# Reshaping a nanobody against bacterial adenylate kinase

A tryptophan at the very end of the chain was the most distinctive residue of this site on bacterial adenylate kinase. The site also included two helices and a loop bearing a phenylalanine and a proline. Every structure and every shift in binding described here came from computation, not from experiment.

Target sequence: MTVFVAGVHGVGKTHLCQQYASAFPVLHESASSLIQRERTQTAWSLDKRVVDVNDNQNALFRAVRRIALEGDSLLLDGHFVLISESAEFIKLDVQVFESLGLRGVVLLEASPEVIVSRLEKRDYSKSAVNIEGFIKAERNNAENICGALGLNLEILYEPDFEEFSRAVLSMFNSVNREW

Starting nanobody: QVQLVESGGGPVEAGGSLRLSCAASGRTSSILGMAWFRQAPGKEREFLSVLFNPFRSTSIADSVKGRFTMSRDPAKITVYLQMNGLKPEDTAVYYCAAKTRPNGGRYTDPESYDDWGQGTQVTVSS

In silico complex, binder last:
Amino acid sequence: MTVFVAGVHGVGKTHLCQQYASAFPVLHESASSLIQRERTQTAWSLDKRVVDVNDNQNALFRAVRRIALEGDSLLLDGHFVLISESAEFIKLDVQVFESLGLRGVVLLEASPEVIVSRLEKRDYSKSAVNIEGFIKAERNNAENICGALGLNLEILYEPDFEEFSRAVLSMFNSVNREW
Amino acid sequence: QVQLVESGGGPVEAGGSLRLSCAASGRTSSILGMAWFRQAPGKEREFLSVLFNPFRSTSIADSVKGRFTMSRDPAKITVYLQMNGLKPEDTAVYYCAAKTRPNGGRYTDPESYDDWGQGTQVTVSS
């Protein structure tokens, strides 16, 4: 069972997800970490030469499916929109999210000023990124994909831990109306 | 407020088995998860197992993994602790706890739980 936590870099989703996994017995993984680990596990094949979006999507699907088959609940953080090397927005397709078997989506947002401040403190080299445009693109694609898949989407603006955890718990409990 | 009542404790010989029950009543719709702890004489309460969102999120302490199993009754707000291969060092008061608020405390920390039962004694003889 998987809940997806989305938001642009600098919004604070890793911190909240790590705190959640300490307070509730779920696995927390980022999509990038799962992809990297899954591809490293298959890197013993000498035929691997090219990394592309389809290979990453397949790796993510296998990792999430394996976790679900082992009976674990997963809090998966990631994005609906990626930034290319040329600073262009790449919208992820609905098929990526459909394959994950998501229970629901929590989208984290913050003011552009908070996000910029957090990115600058980490000495991030991509200062030319249009943060307001990125926030809008992330929200738009999240809304489109969740609407297409019939997924519950809850958007939280600069939540504290209690607000975040109530949203995540609601997503994990959406189909079990009895205790 | 949730009321919790443990049962099923008692004396048992080493190597034996016991099944503890914890029945919840009161405002049970507020329960986010239920856990088992134990407290041996002169020691702090020890986390054993927790179940959040039945069938979805569970954890069991390494010290009892493979011997203890937590489960629930889907028809009642009741959780169980099946204890197999009991040892004298398992002698303790066993407590059931309920979390009803999504606070930031660790699920292994007794202080993160809101309601507690009175406990049931388990005594394992050699």

Residues are numbered sequentially along each chain, without an antibody scheme. In the starting model, binder residues I31, M34, L51, R72, I77 and V79 surrounded target W179. Binder F52 and Y107 lay against target F24 and P25, while binder L32 and P102 met the helix carrying target S165, R166 and L169.

## F52L

The first candidate put leucine in place of CDR2's F52, whose ring rested on target F24 and P25. Predicted affinity fell sharply. No reliable binding arrangement emerged. Leucine is hydrophobic too, so the ring's size and flat shape probably mattered.

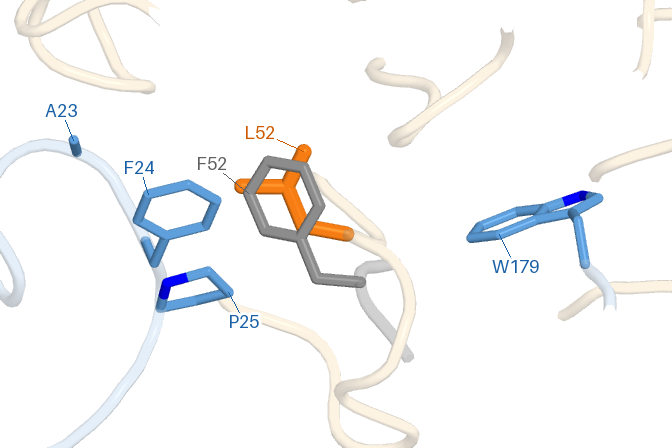
Binder F52L is shown with the old side chain in gray, the new one in orange, and target A23, F24, P25 and W179 in blue. The close-ups each come from a single predicted structure, whose polar contacts are dashed; some don't hold up in repeat predictions, and the text doesn't count them.

## T28G, S57V and G105W

This candidate changed one residue in each CDR. Binder T28 had no lasting contact, S57 grazed target P25, and G105 grazed target A23. It scored far below the starting design and could not be placed with confidence. Tryptophan may have crowded a spot suited to glycine, but the mutations were not tested separately.

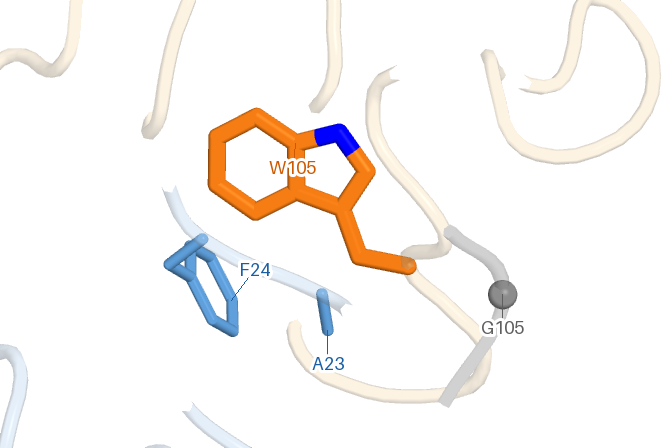
Binder G105W is overlaid on the earlier pose beside target A23 and F24.

## F52Q and Y107Q

Glutamine replaced two binder aromatics that covered target F24 and P25. Y107, in CDR3, also touched target A23 and shared a backbone hydrogen bond with target S22. The pair was predicted to impair binding severely. The complex became uncertain, plausibly because flexible, polar side chains cover a nonpolar patch poorly.

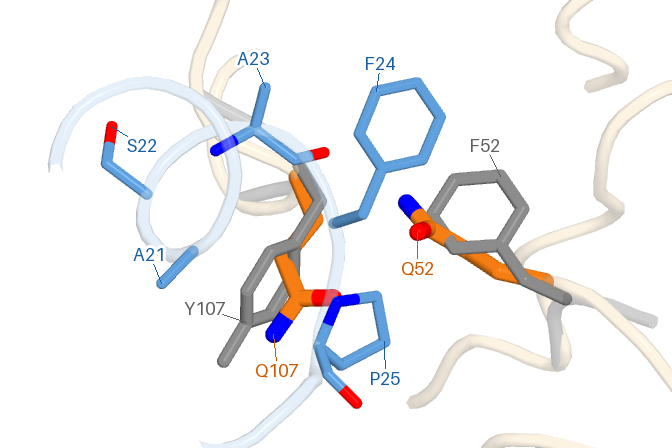
Binder Y107Q and F52Q are superimposed on the earlier pose near target A21 through P25.

## T28Y, L32I and G105W

Of the three binder residues mutated here, only L32 had a substantial contact, with target L169. T28 had no steady partner, and G105 just reached target A23. Predicted affinity dropped far below that of the start, with no dependable pose. G105W recurred as a suspect, although both candidates carrying it also changed position 28.

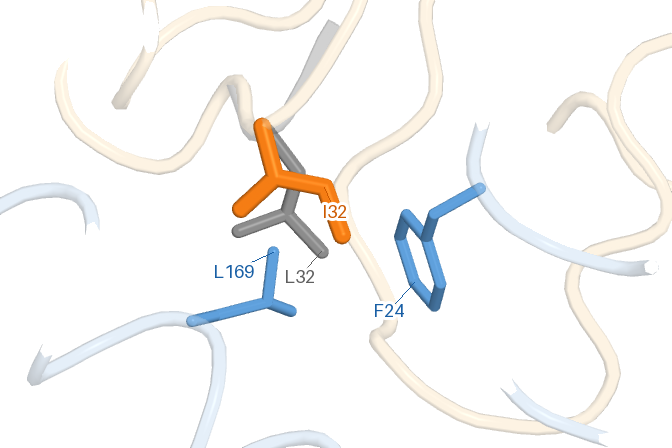
Binder L32I is overlaid on the earlier pose with target F24 and L169.

## N53S and P102D

Serine replaced binder N53, which brushed target N173. Aspartate replaced binder P102, which leaned on target R166 and hydrogen-bonded through its backbone to target S165. The candidate scored below the start, and its placement was unclear. Repulsion from nearby target E162 was one possible cause, though N53S could also have contributed.

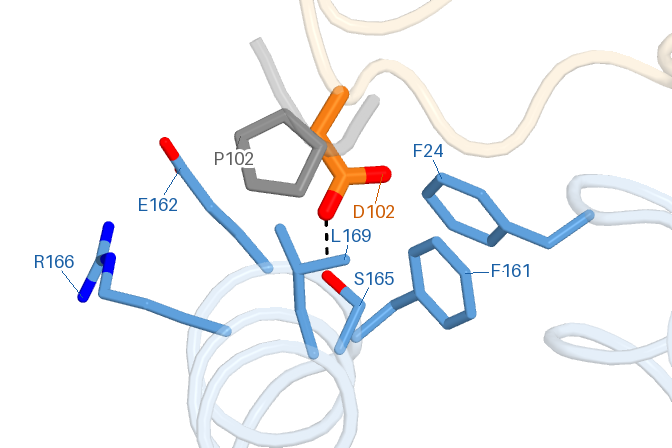
Binder P102D appears among target F24, F161, E162, S165, R166 and L169.

## P102A

The same proline, beside target S165 and R166, became alanine. Predicted affinity stayed about level, and the mutation was not kept. The backbone bond to S165 survived, the R166 contact disappeared, and binder Y107 gained packing against target S22. The proline ring therefore seemed dispensable.

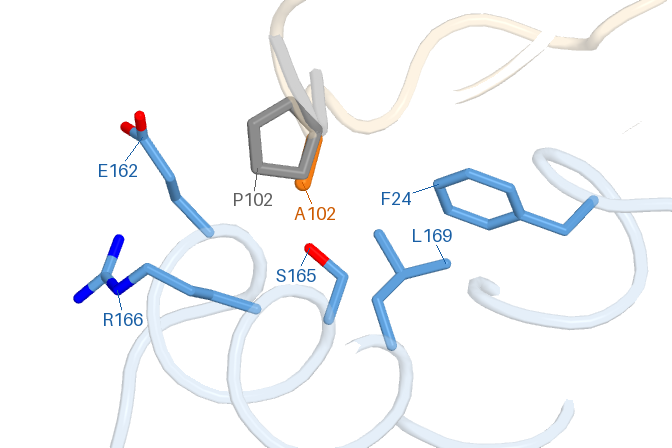
Binder P102A is shown with target F24, E162, S165, R166 and L169.

## F52Y and R56G

Binder F52, on target F24 and P25, gained a hydroxyl, while binder R56, with no stable contact, lost its side chain. Together they were predicted to impair binding greatly. No trustworthy pose was available to explain why. Burying a hydroxyl without a partner can be costly, and glycine may also have loosened CDR2.

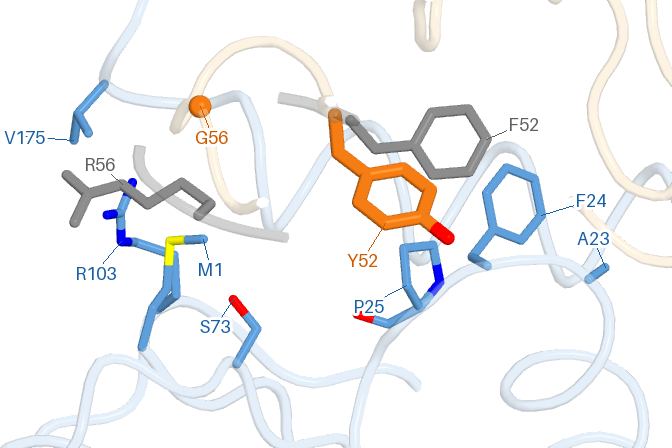
Binder F52Y and R56G are laid over the earlier pose, with target residues including M1, F24, P25 and S73.

## Y107L

Leucine replaced binder Y107, which ran along target S22 to P25. Predicted affinity fell, and the model no longer settled on a convincing complex. Because leucine can make the same backbone hydrogen bond, this single mutation suggested that the broad tyrosine side chain itself was useful.

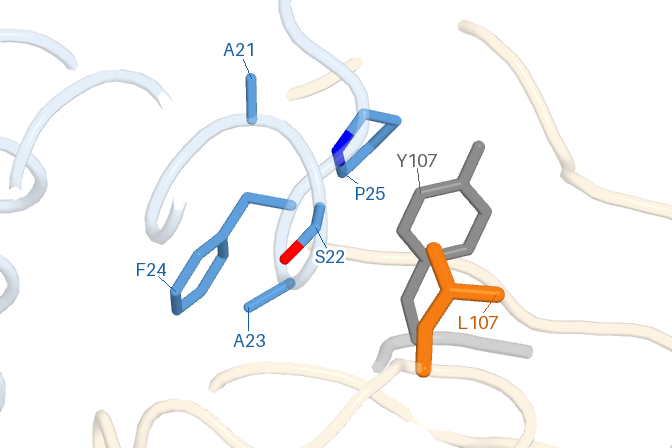
Binder Y107L is shown alongside target A21 through P25.

## F52L, P54V and T58I

All three mutations lay in CDR2, where F52 contacted target F24 and P25, P54 skimmed target N176, and T58 had no regular partner. The candidate scored below the starting design, which remained the running best. Its pose was uncertain. Losing the ring probably hurt again, but the contacts did not explain why the drop was milder than with F52L alone.

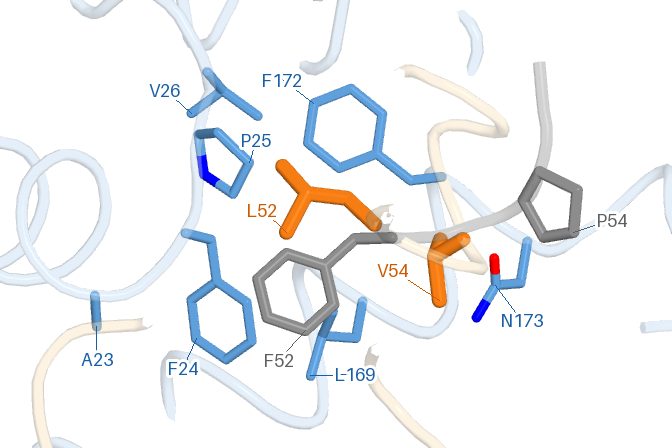
Binder P54V and F52L are overlaid on the earlier pose near target F24, P25, L169, F172 and N173.

## I31L

In CDR1, I31 sat against target W179 and was exchanged for its isomer, leucine. Predicted affinity rose, making this the running best. L31 still touched W179, and binder R106 now met target S22. Binder K99 lost its contact with target F24, and binder P102 its bond to target S165. Moving the side-chain branch may have improved the fit around the tryptophan.

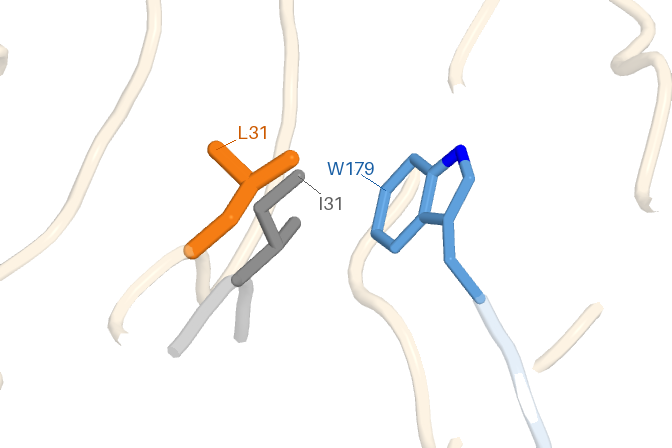
Binder I31L is shown next to target W179.

## P102Y and Y107T

With I31L in place, tyrosine replaced binder P102, then touching target E162 and R166, and threonine replaced binder Y107, along target S22 to P25. The result scored far below the running best and lacked a reliable pose. Losing Y107 was a likely contributor, given Y107L, while the effect of P102Y alone remained unknown.

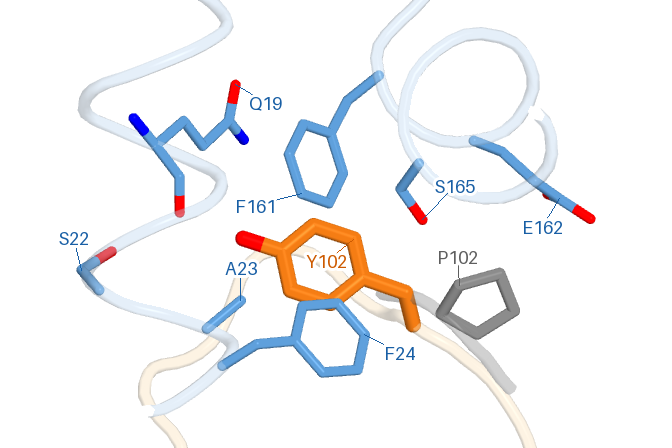
Binder P102Y is superimposed on the earlier pose near target A23, F24, F161, E162 and S165.

## R56D

This mutation reversed the charge of binder R56, which lightly touched target E178 in the running best. It was predicted to improve binding and was carried forward with I31L. D56 only grazed target R177, but binder N53 gained a hydrogen bond to that arginine's backbone. An acid may have suited the surroundings of R177 better, although binder R72 also came close to R177, a potentially repulsive pairing.

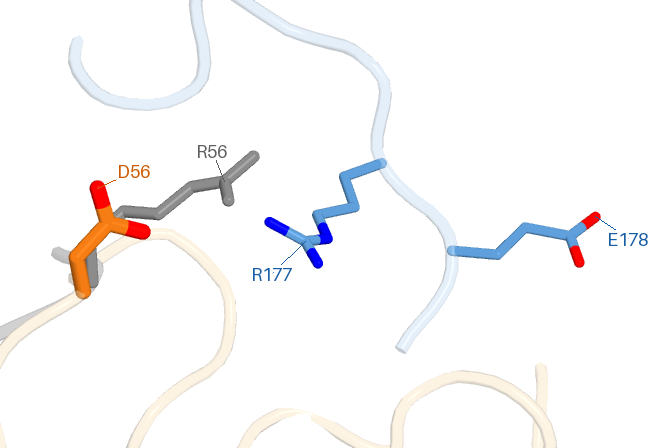
Binder R56D appears with target R177 and E178.

## S57K and P102L

Lysine replaced binder S57, which by then had no consistent contact, and leucine replaced binder P102, against target E162, S165 and R166. The candidate scored above the running best, and both mutations were kept. K57 formed a salt bridge with target D72 and a hydrogen bond to the backbone of target E70. L102 reached target F24 while still touching S165 and R166. Charge pairing, added hydrophobic contact or both could have explained the gain.

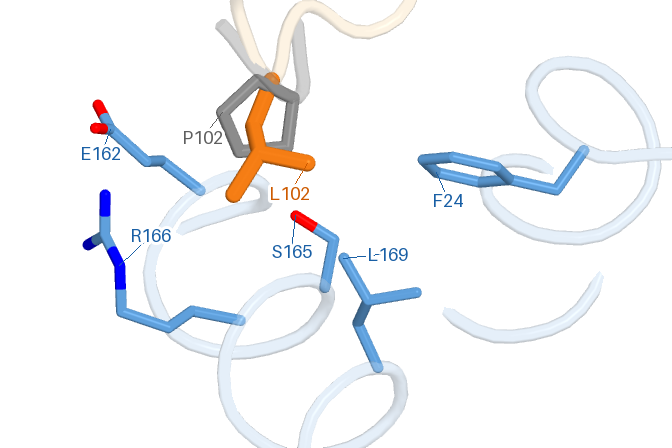
Binder P102L is shown among target F24, E162, S165, R166 and L169.

## N53P

Proline replaced binder N53, which bonded to the backbone of target R177 and touched target W179. Predicted affinity was essentially unchanged, so the running best stood. P53 retained the W179 contact but lost the hydrogen bond. Binder P54 gained contact with target L169, and binder F55 traded target M1 for P25. The new packing may have offset the missing bond.

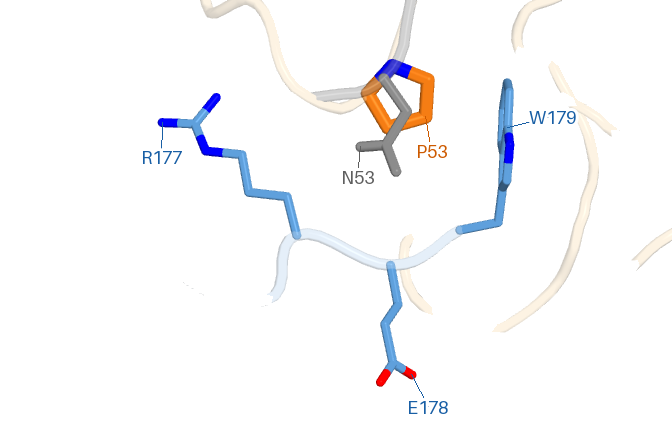
Binder N53P is shown beside target R177, E178 and W179.

## N53P, P54A and G104P

Here N53P came with P54A and G104P. Binder N53 contacted target R177 and W179, while P54 lay on target F172 and N173 and made a backbone hydrogen bond to R177. Binder G104 brushed target Q19, S22, A23 and F161.

Predicted affinity rose, and all three mutations were retained. P53 rested on target W179, A54 on N173 and P104 on F161. Binder L31 gained a backbone hydrogen bond to W179, binder K99 regained target F24, and binder F55 left target M1 and S73 for P25. Since N53P alone was neutral, the gain presumably needed one or both of its companions. Proline at 104 may have stiffened CDR3 while adding nonpolar contact.

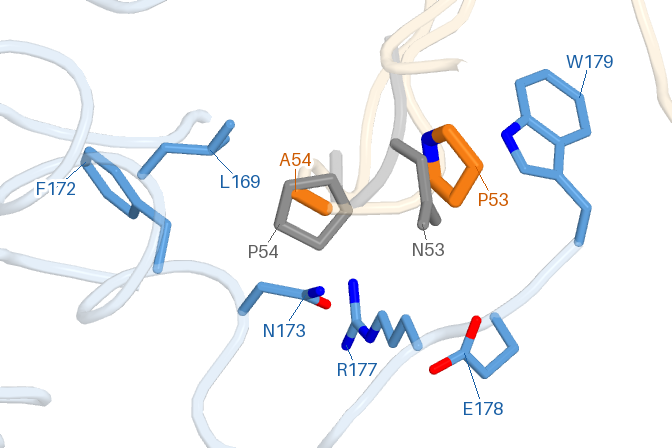
Binder P54A and N53P appear with target L169, F172, N173, R177, E178 and W179.

## What this target wants from a binder

The best design combined I31L, N53P, P54A, R56D, S57K, P102L and G104P, and its predicted affinity was far above that of the start.

Final nanobody: QVQLVESGGGPVEAGGSLRLSCAASGRTSSLLGMAWFRQAPGKEREFLSVLFPAFDKTSIADSVKGRFTMSRDPAKITVYLQMNGLKPEDTAVYYCAAKTRLNPGRYTDPESYDDWGQGTQVTVSS

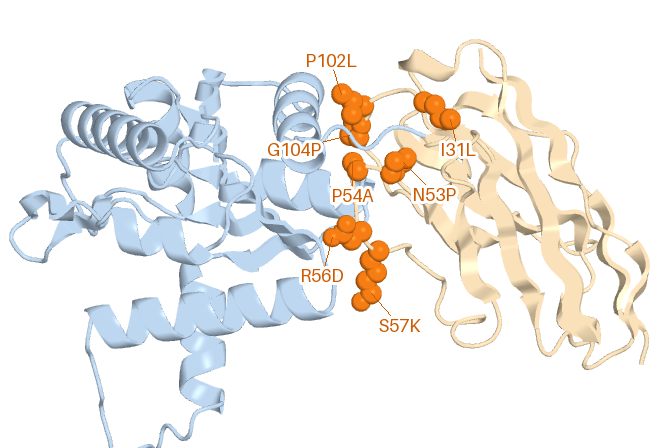
The whole final complex is shown with the target in pale blue, the binder in pale orange, and side chains that differ from the start as orange spheres.

The predictions favored a largely hydrophobic cradle for target W179, built from binder L31, M34, L51, P53, R72, I77 and V79, with leucine preferred over isoleucine at 31. They also favored phenylalanine at binder 52 and tyrosine at 107 over target F24 and P25. Binder F55 extended that packing, and the backbones of G105 and Y107 bonded to target A23 and S22, respectively.

Around these anchors, the favored design paired opposite charges, with salt bridges from binder D56 to target R177 and from binder K57 to target D72. It also set nonpolar binder L102 and P104 against the target helix, although these two and K57 were tested only in combinations.

The predictions argued most clearly against replacing binder F52 or Y107, even with leucine. Tryptophan at binder 105 and aspartate or tyrosine at 102 also looked worth avoiding, with less certainty, because each appeared only alongside other mutations.